# Reading a nanobody interface on a KEOPS subunit

The surface covered here is a helix face and a neighbouring strand on an archaeal KEOPS complex subunit, possibly just one domain of it. The binder is a nanobody. All structures and binding effects below are computed, and none comes from experiment.

Target: MPEASTTIDIHYEDSKTARSIMEAISPDNLDAPEGIDVAAKVEGNTLKISISCSRDIGSLLSTVDDLLSCIQAAESAIDKIEK

Starting nanobody: QVQLQESGGGLVQAGGSLRLSCTVSGRISRYSFMGWFRQAAGKGREFVAAMAWRVGLTYHTDSVKGRFTISKDSAKNTMYLQMNSLKPEDTAVYYCAHFPNFRSILNLDRIDNWGQGTQVTVSS

Here is the predicted structure of the unmutated complex.
Amino acid sequence: MPEASTTIDIHYEDSKTARSIMEAISPDNLDAPEGIDVAAKVEGNTLKISISCSRDIGSLLSTVDDLLSCIQAAESAIDKIEK
Amino acid sequence: QVQLQESGGGLVQAGGSLRLSCTVSGRISRYSFMGWFRQAAGKGREFVAAMAWRVGLTYHTDSVKGRFTISKDSAKNTMYLQMNSLKPEDTAVYYCAHFPNFRSILNLDRIDNWGQGTQVTVSS
């Protein structure tokens, strides 16, 4: 079975912010369709997300779009708290 | 609205290299995408490579993986396609495109802006 994968690297000002975003998106990983694996980690100030898919390319693309939407929402929420 | 202008196309021998450029004017949101598509004579337009504009995410179609590399220079608001090990099958008009969602690469009607195209011709 062909496997498709991609990574998302997001740089933040500090590691505290990167970890906060990582924690905020964790529930979304549980909604991934069967055959899609999502893993996230923080290295330095960078949030790294790995997505691998043994299903069709459309599932990979949709998962990426959903994750980016959730990340954007989490970033907005953190900005409001820290002001 | 973004506006897109390609450059860098031309005639090259098989095995050669070219770098295409796409200069972007207008505002590009943090989570939108840019990409390259191509259209060979008598065929439909097909996806080549895409990148998210502000986060580190790139994706290449299987037939160009390892040979083509999408990149950008944020200071110049310019996207690139480095094409190495070119084959006659890579001959096409190459278009840059802007789109709001990664899934748009599967449905070209969801591409919100196209460049005018630049011809790449690879001779054997």
């Amino acid at each position: 079975m062909p496997e498709a994968s991609t990574t998302i690297d997001i740089h933040y000002e500090d590691s505290k912010t990167a970890r906060s975003i990582m924690e905020a998106i964790s529930p979304d990983n549980l909604d991934a369709p069967e055959g899609i694996d999502v893993a996230a980690k923080v290295e330095g100030n960078t949030l790294k997300i790995s997505i691998s898919c043994s299903r069709d390319i459309g599932s990979l693309l949709s998962t990426v779009d959903d994750l980016l939407s959730c990340i954007q929402a989490a970033e907005s929420a953190i900005d409001k708290i820290e002001k | 609205q973004v506006q897109l202008q390609e450059s860098g196309g031309g005639l090259v021998q098989a095995g050669g290299s070219l770098r295409l450029s796409c200069t972007v004017s207008g505002r590009i949101s943090r989570y939108s995408f840019m990409g390259w598509f191509r259209q060979a004579a008598g065929k439909g337009r097909e996806f080549v490579a895409a990148m998210a504009w502000r986060v580190g995410l790139t994706y290449h179609t299987d037939s160009v993986k390892g040979r083509f590399t999408i990149s950008k220079d944020s200071a110049k608001n310019t996207m690139y396609l480095q094409m190495n090990s070119l084959k006659p099958e890579d001959t096409a008009v190459y278009y840059c495109a802007h789109f709001p969602n990664f899934r748009s690469i599967l449905n070209l009607d969801r591409i919100d802006n196209w460049g005018q195209g630049t011809q790449v011709t690879v001779s054997s």

The target's helix offers hydrophobic I57, L61, V64 and L68 among polar D65, Q72 and E75, while its strand runs from T6 to I10. Numbering is sequential along each chain, not an antibody scheme. Each round makes swaps in the template, the best design so far, and is compared with it. Swaps carry forward only where stated.

## 1. What does R30→P + Y31→R + L57→T do?

Result: The variant ranks far lower, with no reliable pose. In the template, CDR1's R30 forms a salt bridge with target E75, and Y31 lies against target L68, Q72 and E75. CDR2's L57 touches target I8. Losing a charge pair, an aromatic ring and a hydrophobic contact together may be too much.

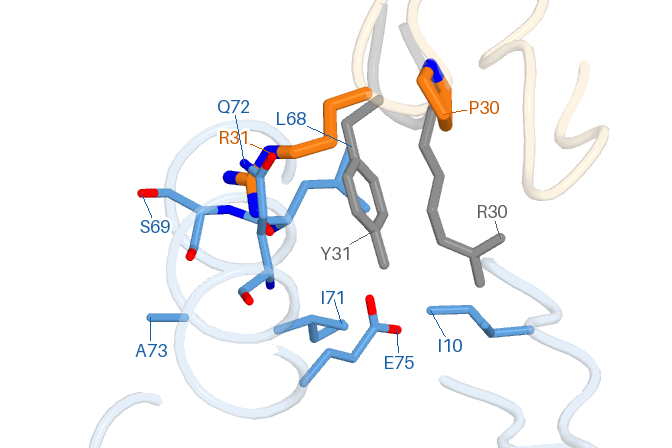
Y31→R and R30→P laid onto the template's pose near target L68, Q72 and E75, with old side chains gray, new ones orange and target residues blue. Only one of the repeated predictions is pictured each time, with dashes for its possible hydrogen bonds; the text goes by what most predictions agree on, which may be fewer bonds.

## 2. How does Y31→S + F33→P + L57→F fare?

Result: Predicted binding is essentially unchanged. In CDR1, S31 still touches target L68 and hydrogen-bonds to Q72 instead of E75, while P33 gives up its contact with L68. The larger F57 extends from target I8 to T6 and V64, and CDR3 gains contacts too. Gains may offset losses, but the template stays.

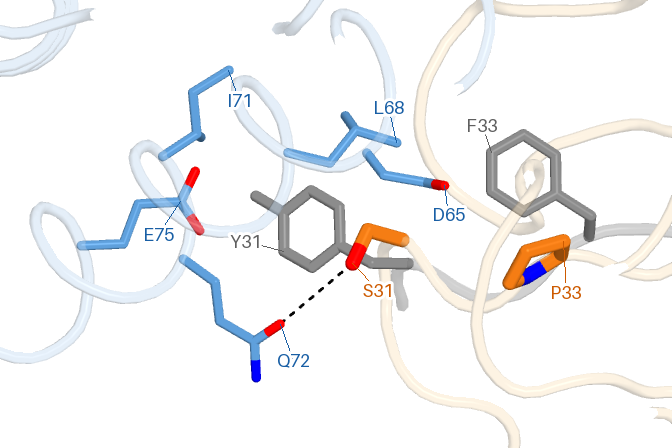
Y31→S and F33→P near target L68, Q72 and E75.

## 3. What follows from R30→K + F102→W + I105→D?

Result: Predicted binding is greatly reduced, and the pose is uncertain. In the template, CDR3's F102 and I105 both rest on target L61. Tryptophan may crowd that spot, and aspartate brings charge to a hydrophobic surface. K30 at least keeps the positive charge facing target E75.

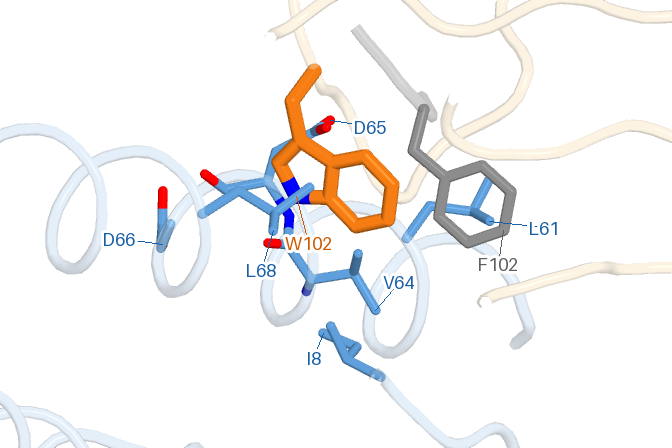
F102→W laid onto the template's pose near target L61, V64 and D65.

## 4. What happens with Y31→F + L57→A + Y59→G?

Result: This design ranks far worse, without a dependable pose. F31 lacks the hydroxyl that probably bonds to target E75. In CDR2, A57 and G59 strip away side chains that covered target I8 and I57, which plausibly leaves too little hydrophobic contact.

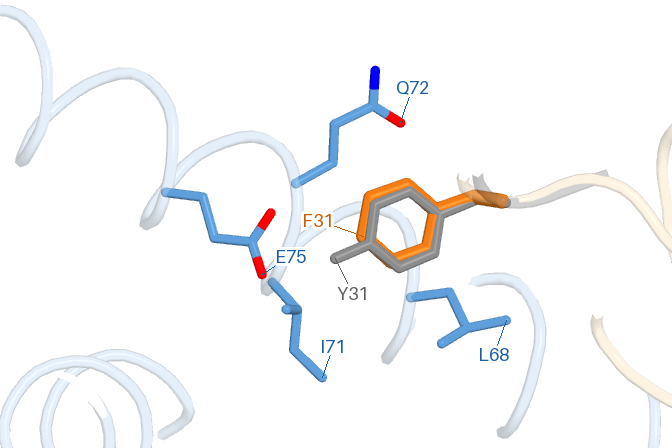
Y31→F near target L68, Q72 and E75.

## 5. Where does F102→L + I105→H + L106→G rank?

Result: Far lower, and no convincing pose emerges. All three original CDR3 side chains touch target L61. Leucine stays hydrophobic, but histidine is more polar and glycine has no side chain, so the cover over L61 probably thins.

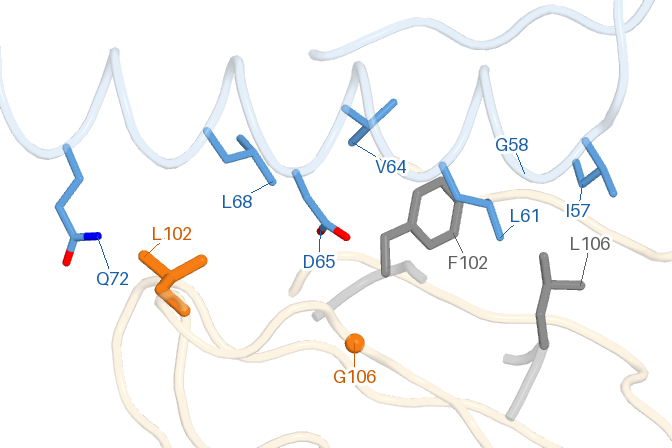
F102→L and L106→G laid onto the template's pose near target I57, L61 and V64.

## 6. What does R30→S + F33→E + T58→G change?

Result: The swaps are predicted to destabilize the complex greatly, leaving its geometry uncertain. S30 cannot form the salt bridge with target E75, and E33 puts a charge where a ring met target L68. G58 may loosen CDR2 where its backbone bonded to target T6.

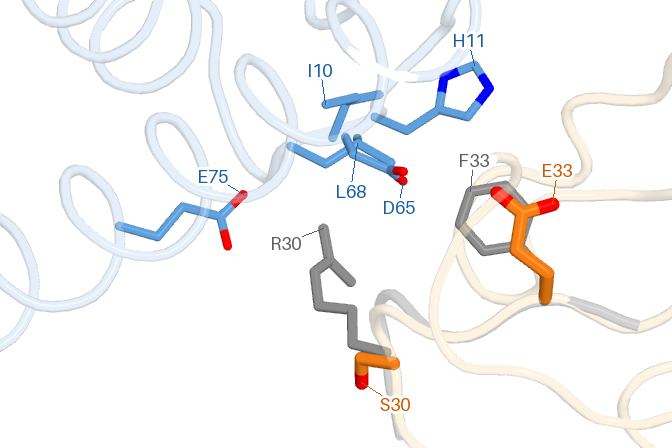
R30→S and F33→E laid onto the template's pose near target L68 and E75.

## 7. How does T58→S + Y59→T + L106→Q compare?

Result: The modelled interaction gets weaker. S58 loses the backbone hydrogen bond to target T6, and T59 no longer reaches target I57. Polar Q106 keeps target L61 but also lets go of I57. Uncovering that hydrophobic residue is a likely cost.

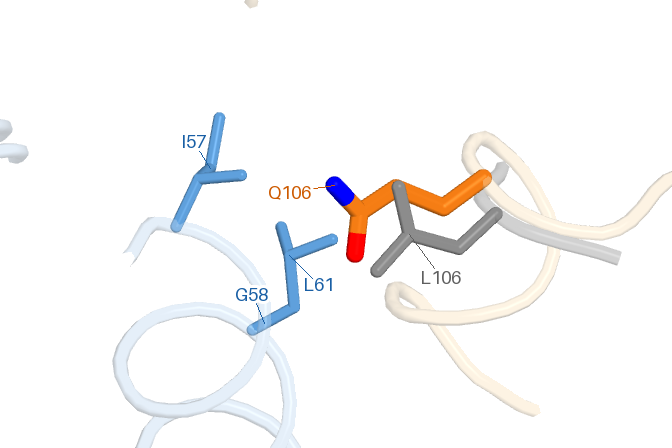
L106→Q near target I57, G58 and L61.

## 8. What is the effect of G56→N + L57→T + F102→K?

Result: The design ranks much lower and cannot be placed with confidence. The template's G56 pairs backbone to backbone with target D9, and a side chain may disturb that geometry. T57 offers target I8 less hydrophobic surface, while K102 brings charge to target L61 and V64.

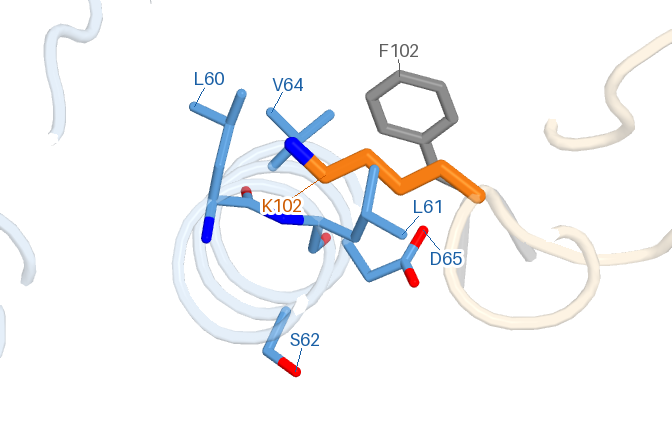
F102→K laid onto the template's pose near target L61, V64 and D65.

## 9. What comes of R30→K + A52→L + N101→R?

Result: Predicted binding is improved, and all three swaps enter the template. K30 keeps the salt bridge with target E75. In CDR2, L52 reaches target L68, which alanine did not steadily touch. CDR3's R101 only grazes target D65 and S69, and binder V55 loses target I8. The added hydrophobic contact is a plausible source of the gain, though it is not tested alone.

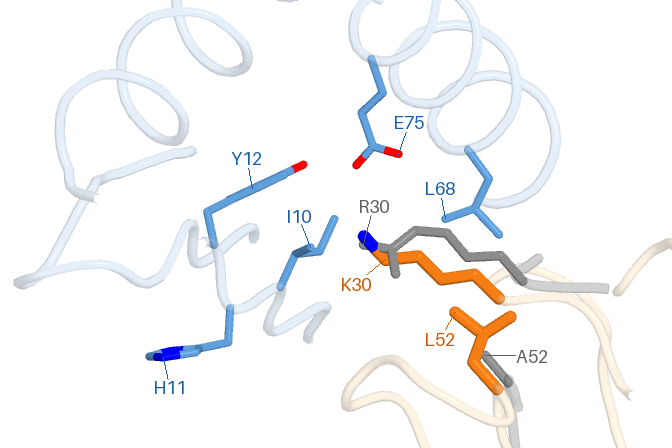
R30→K and A52→L near target L68 and E75.

## 10. How does K30→L + R101→H + I105→V fare?

Result: The modelled interaction gets much weaker. Uncharged L30 loses target E75, although binder R54 picks up a salt bridge there. H101 merely brushes target D65, and the shorter V105 hardly reaches target L61. Binder G56 also loses its bond to target D9, suggesting a wider shift.

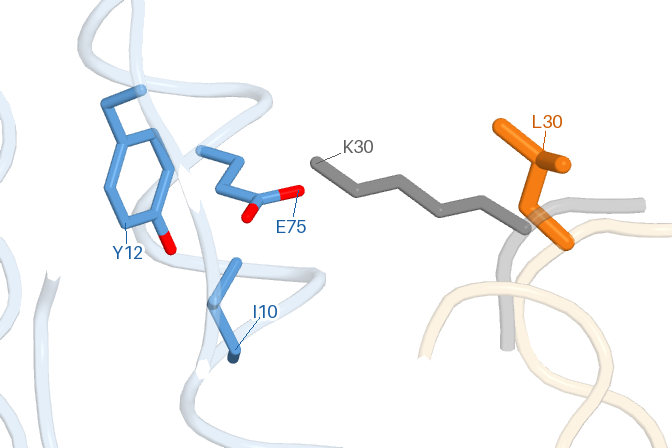
K30→L near target I10, Y12 and E75.

## 11. What does L52→F + G56→S + R101→I do?

Result: It ranks far worse. F52 still touches target L68, but S56 loses the backbone bond to target D9, and I101 makes only faint contact with target D65. Binder K30 loses target E75 to binder R54, and Y31 leaves target L68 and I71. The bulkier F52 may be displacing CDR1.

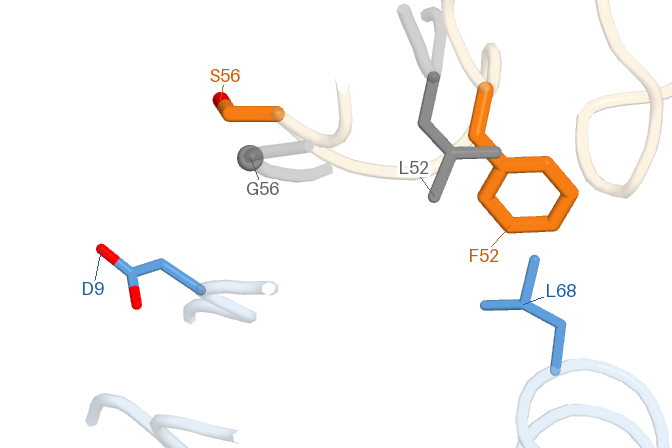
G56→S and L52→F near target D9 and L68.

## 12. What happens with K30→R + F102→L + R103→S?

Result: Predicted binding is reduced. R30 keeps the salt bridge with target E75, and L102 retains phenylalanine's contacts with target L61, V64 and D65. In CDR3, S103 adds a hydrogen bond to D65 beside the backbone one. These contacts do not explain the decline.

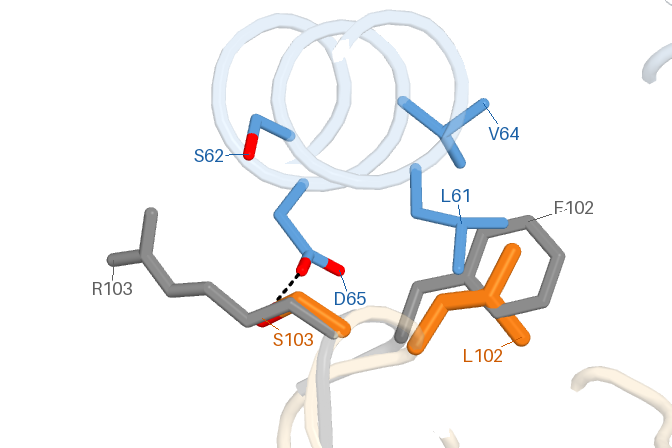
F102→L and R103→S near target L61, V64 and D65.

## 13. Where does Y31→V + G56→A + R101→T rank?

Result: It falls far below the template, with no trustworthy pose. Valine is probably too short to span target L68, I71, Q72 and E75 as Y31 does, and its side chain cannot hydrogen-bond. A56 adds bulk beside target D9, while T101 removes a positive charge near target D65.

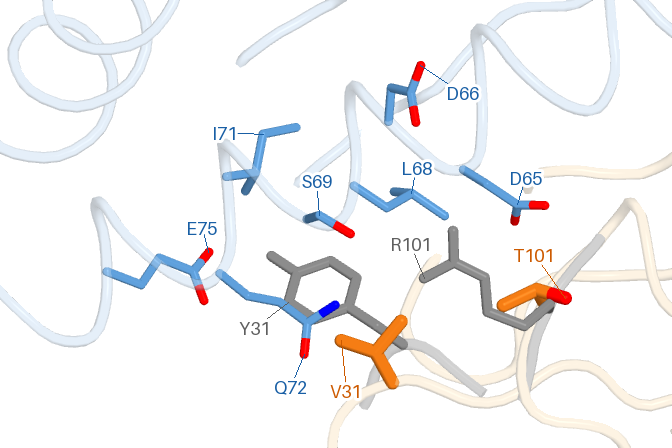
Y31→V and R101→T laid onto the template's pose near target D65, L68 and E75.

## 14. What follows from V55→T + R103→Y + I105→M?

Result: These swaps are predicted to destabilize the complex substantially. CDR2's T55 touches target I8 and D9 as well as I10, and Y103 and M105 both meet target L61. Yet binder G56 loses its backbone bond to D9. The extra contacts may not make up for poorer strand pairing.

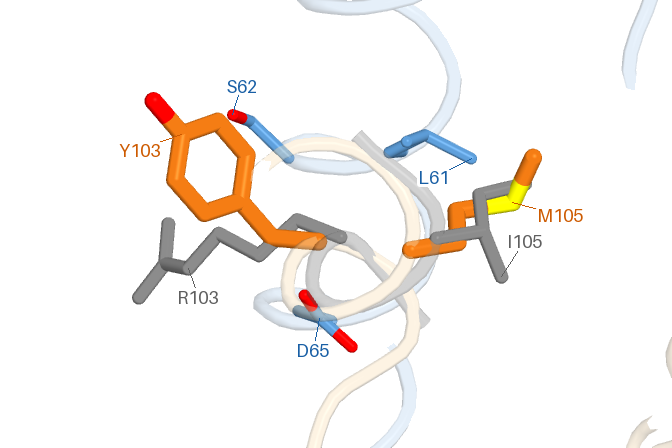
R103→Y and I105→M near target L61, S62 and D65.

## 15. How does K30→R + Y31→K + F33→Y compare?

Result: Predicted binding drops sharply, and the pose is in doubt. Arginine at 30 pairs with target E75 in other designs, so suspicion falls on the other swaps. K31 replaces a broad ring with a flexible, charged chain, and Y33 adds a hydroxyl near hydrophobic target L68.

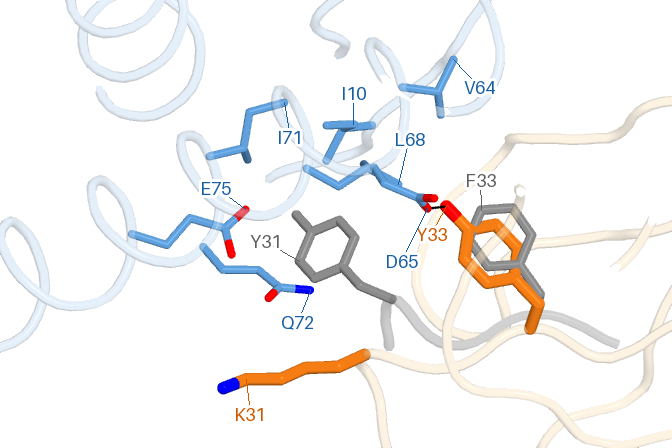
Y31→K and F33→Y near target L68, I71 and E75.

## 16. What is the effect of L57→F + F102→L + R103→T?

Result: The modelled interaction gets stronger, and this becomes the template. F57 trades target I8 for T6 and V64, linking strand and helix. L102 preserves the old contacts. T103 adds a hydrogen bond to target D65 and nestles against L61 and S62, while binder Y59 gains target L61.

Round 12 shares L102, so the difference lies with F57, threonine rather than serine at 103, or lysine rather than arginine at 30.

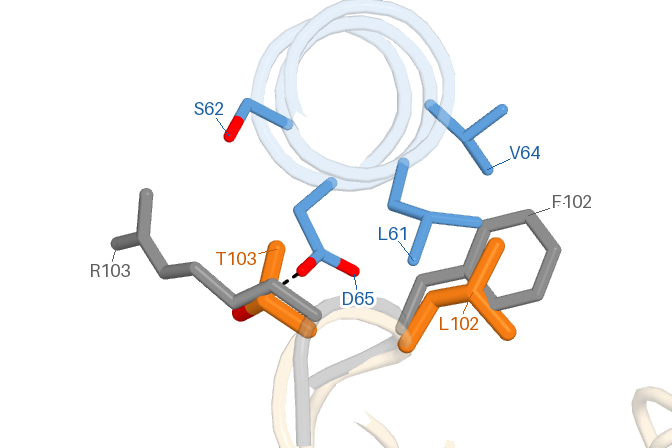
R103→T and F102→L near target L61, S62, V64 and D65.

## 17. What does V55→W + G56→V + L102→I change?

Result: The variant ranks lower. W55 still touches target I10, V56 keeps the backbone bond to target D9, and I102 matches leucine's contacts. Binder F57 gains target I8, but Y59 loses target L61. The contacts leave the cause unclear, though the β-branched side chains may strain the loops.

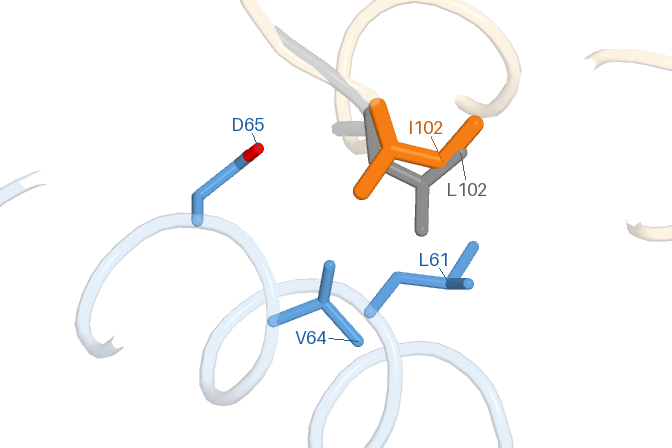
L102→I near target L61, V64 and D65.

## 18. What comes of G56→N + T58→N + Y59→N?

Result: Predicted binding is greatly reduced. N56 keeps the backbone bond to target D9, and N58 forms one to target T6. However, N59 loses target I57 and scarcely reaches L61. Hydrogen bonds apparently do not compensate for the tyrosine's hydrophobic cover.

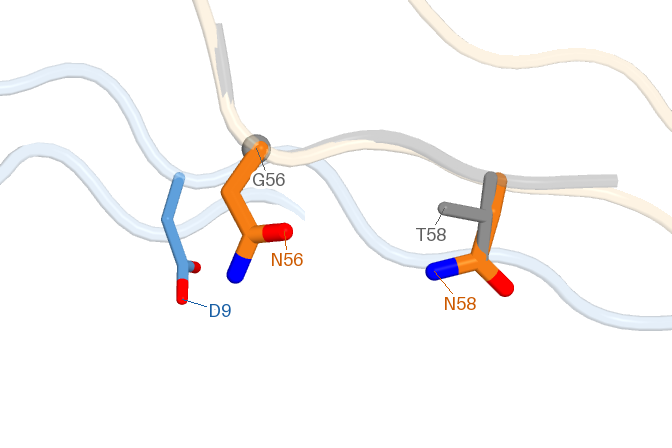
G56→N and T58→N near target D9.

## The final design

The best design comes from round 16 and carries R30→K + A52→L + L57→F + N101→R + F102→L + R103→T. It ranks far higher than the start, with a confidently predicted interface.

Final nanobody: QVQLQESGGGLVQAGGSLRLSCTVSGRISKYSFMGWFRQAAGKGREFVAAMLWRVGFTYHTDSVKGRFTISKDSAKNTMYLQMNSLKPEDTAVYYCAHFPRLTSILNLDRIDNWGQGTQVTVSS

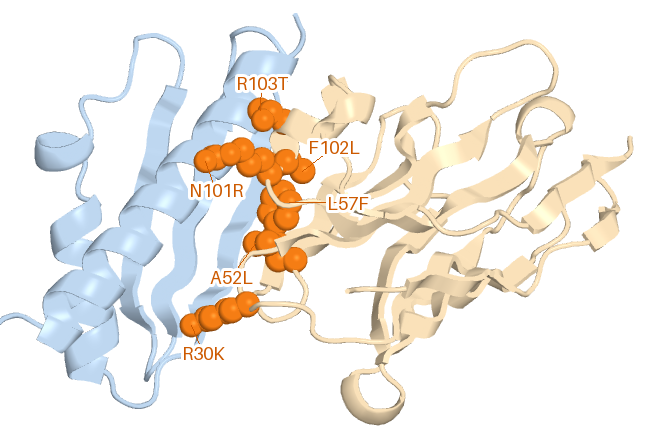
The whole final complex, with the target pale blue, the binder pale orange and side chains that differ from the start as orange spheres.

## What this target wants

Swaps always come in groups, so preferences at single positions are inferences. The predictions favor hydrophobic cover along the helix: binder Y59, L102, I105 and L106 around target L61, binder F57 and L102 against target V64, and binder Y31, F33 and L52 on target L68.

At the acidic sites, they favor a positive side chain at binder 30 and the Y31 hydrogen bond for target E75. Target D65 takes backbone bonds from binder 102 and 103, with small, polar T103 adding another and R101 alongside. On the strand, they favor binder V55 against target I10 and G56 paired with target D9. Every design replacing that glycine ranks lower, even when the bond survives.

The predictions argue against charge at binder 102 or 105, against small or polar replacements at 59 and 106, and against accepting new contacts at the expense of the D9 pairing.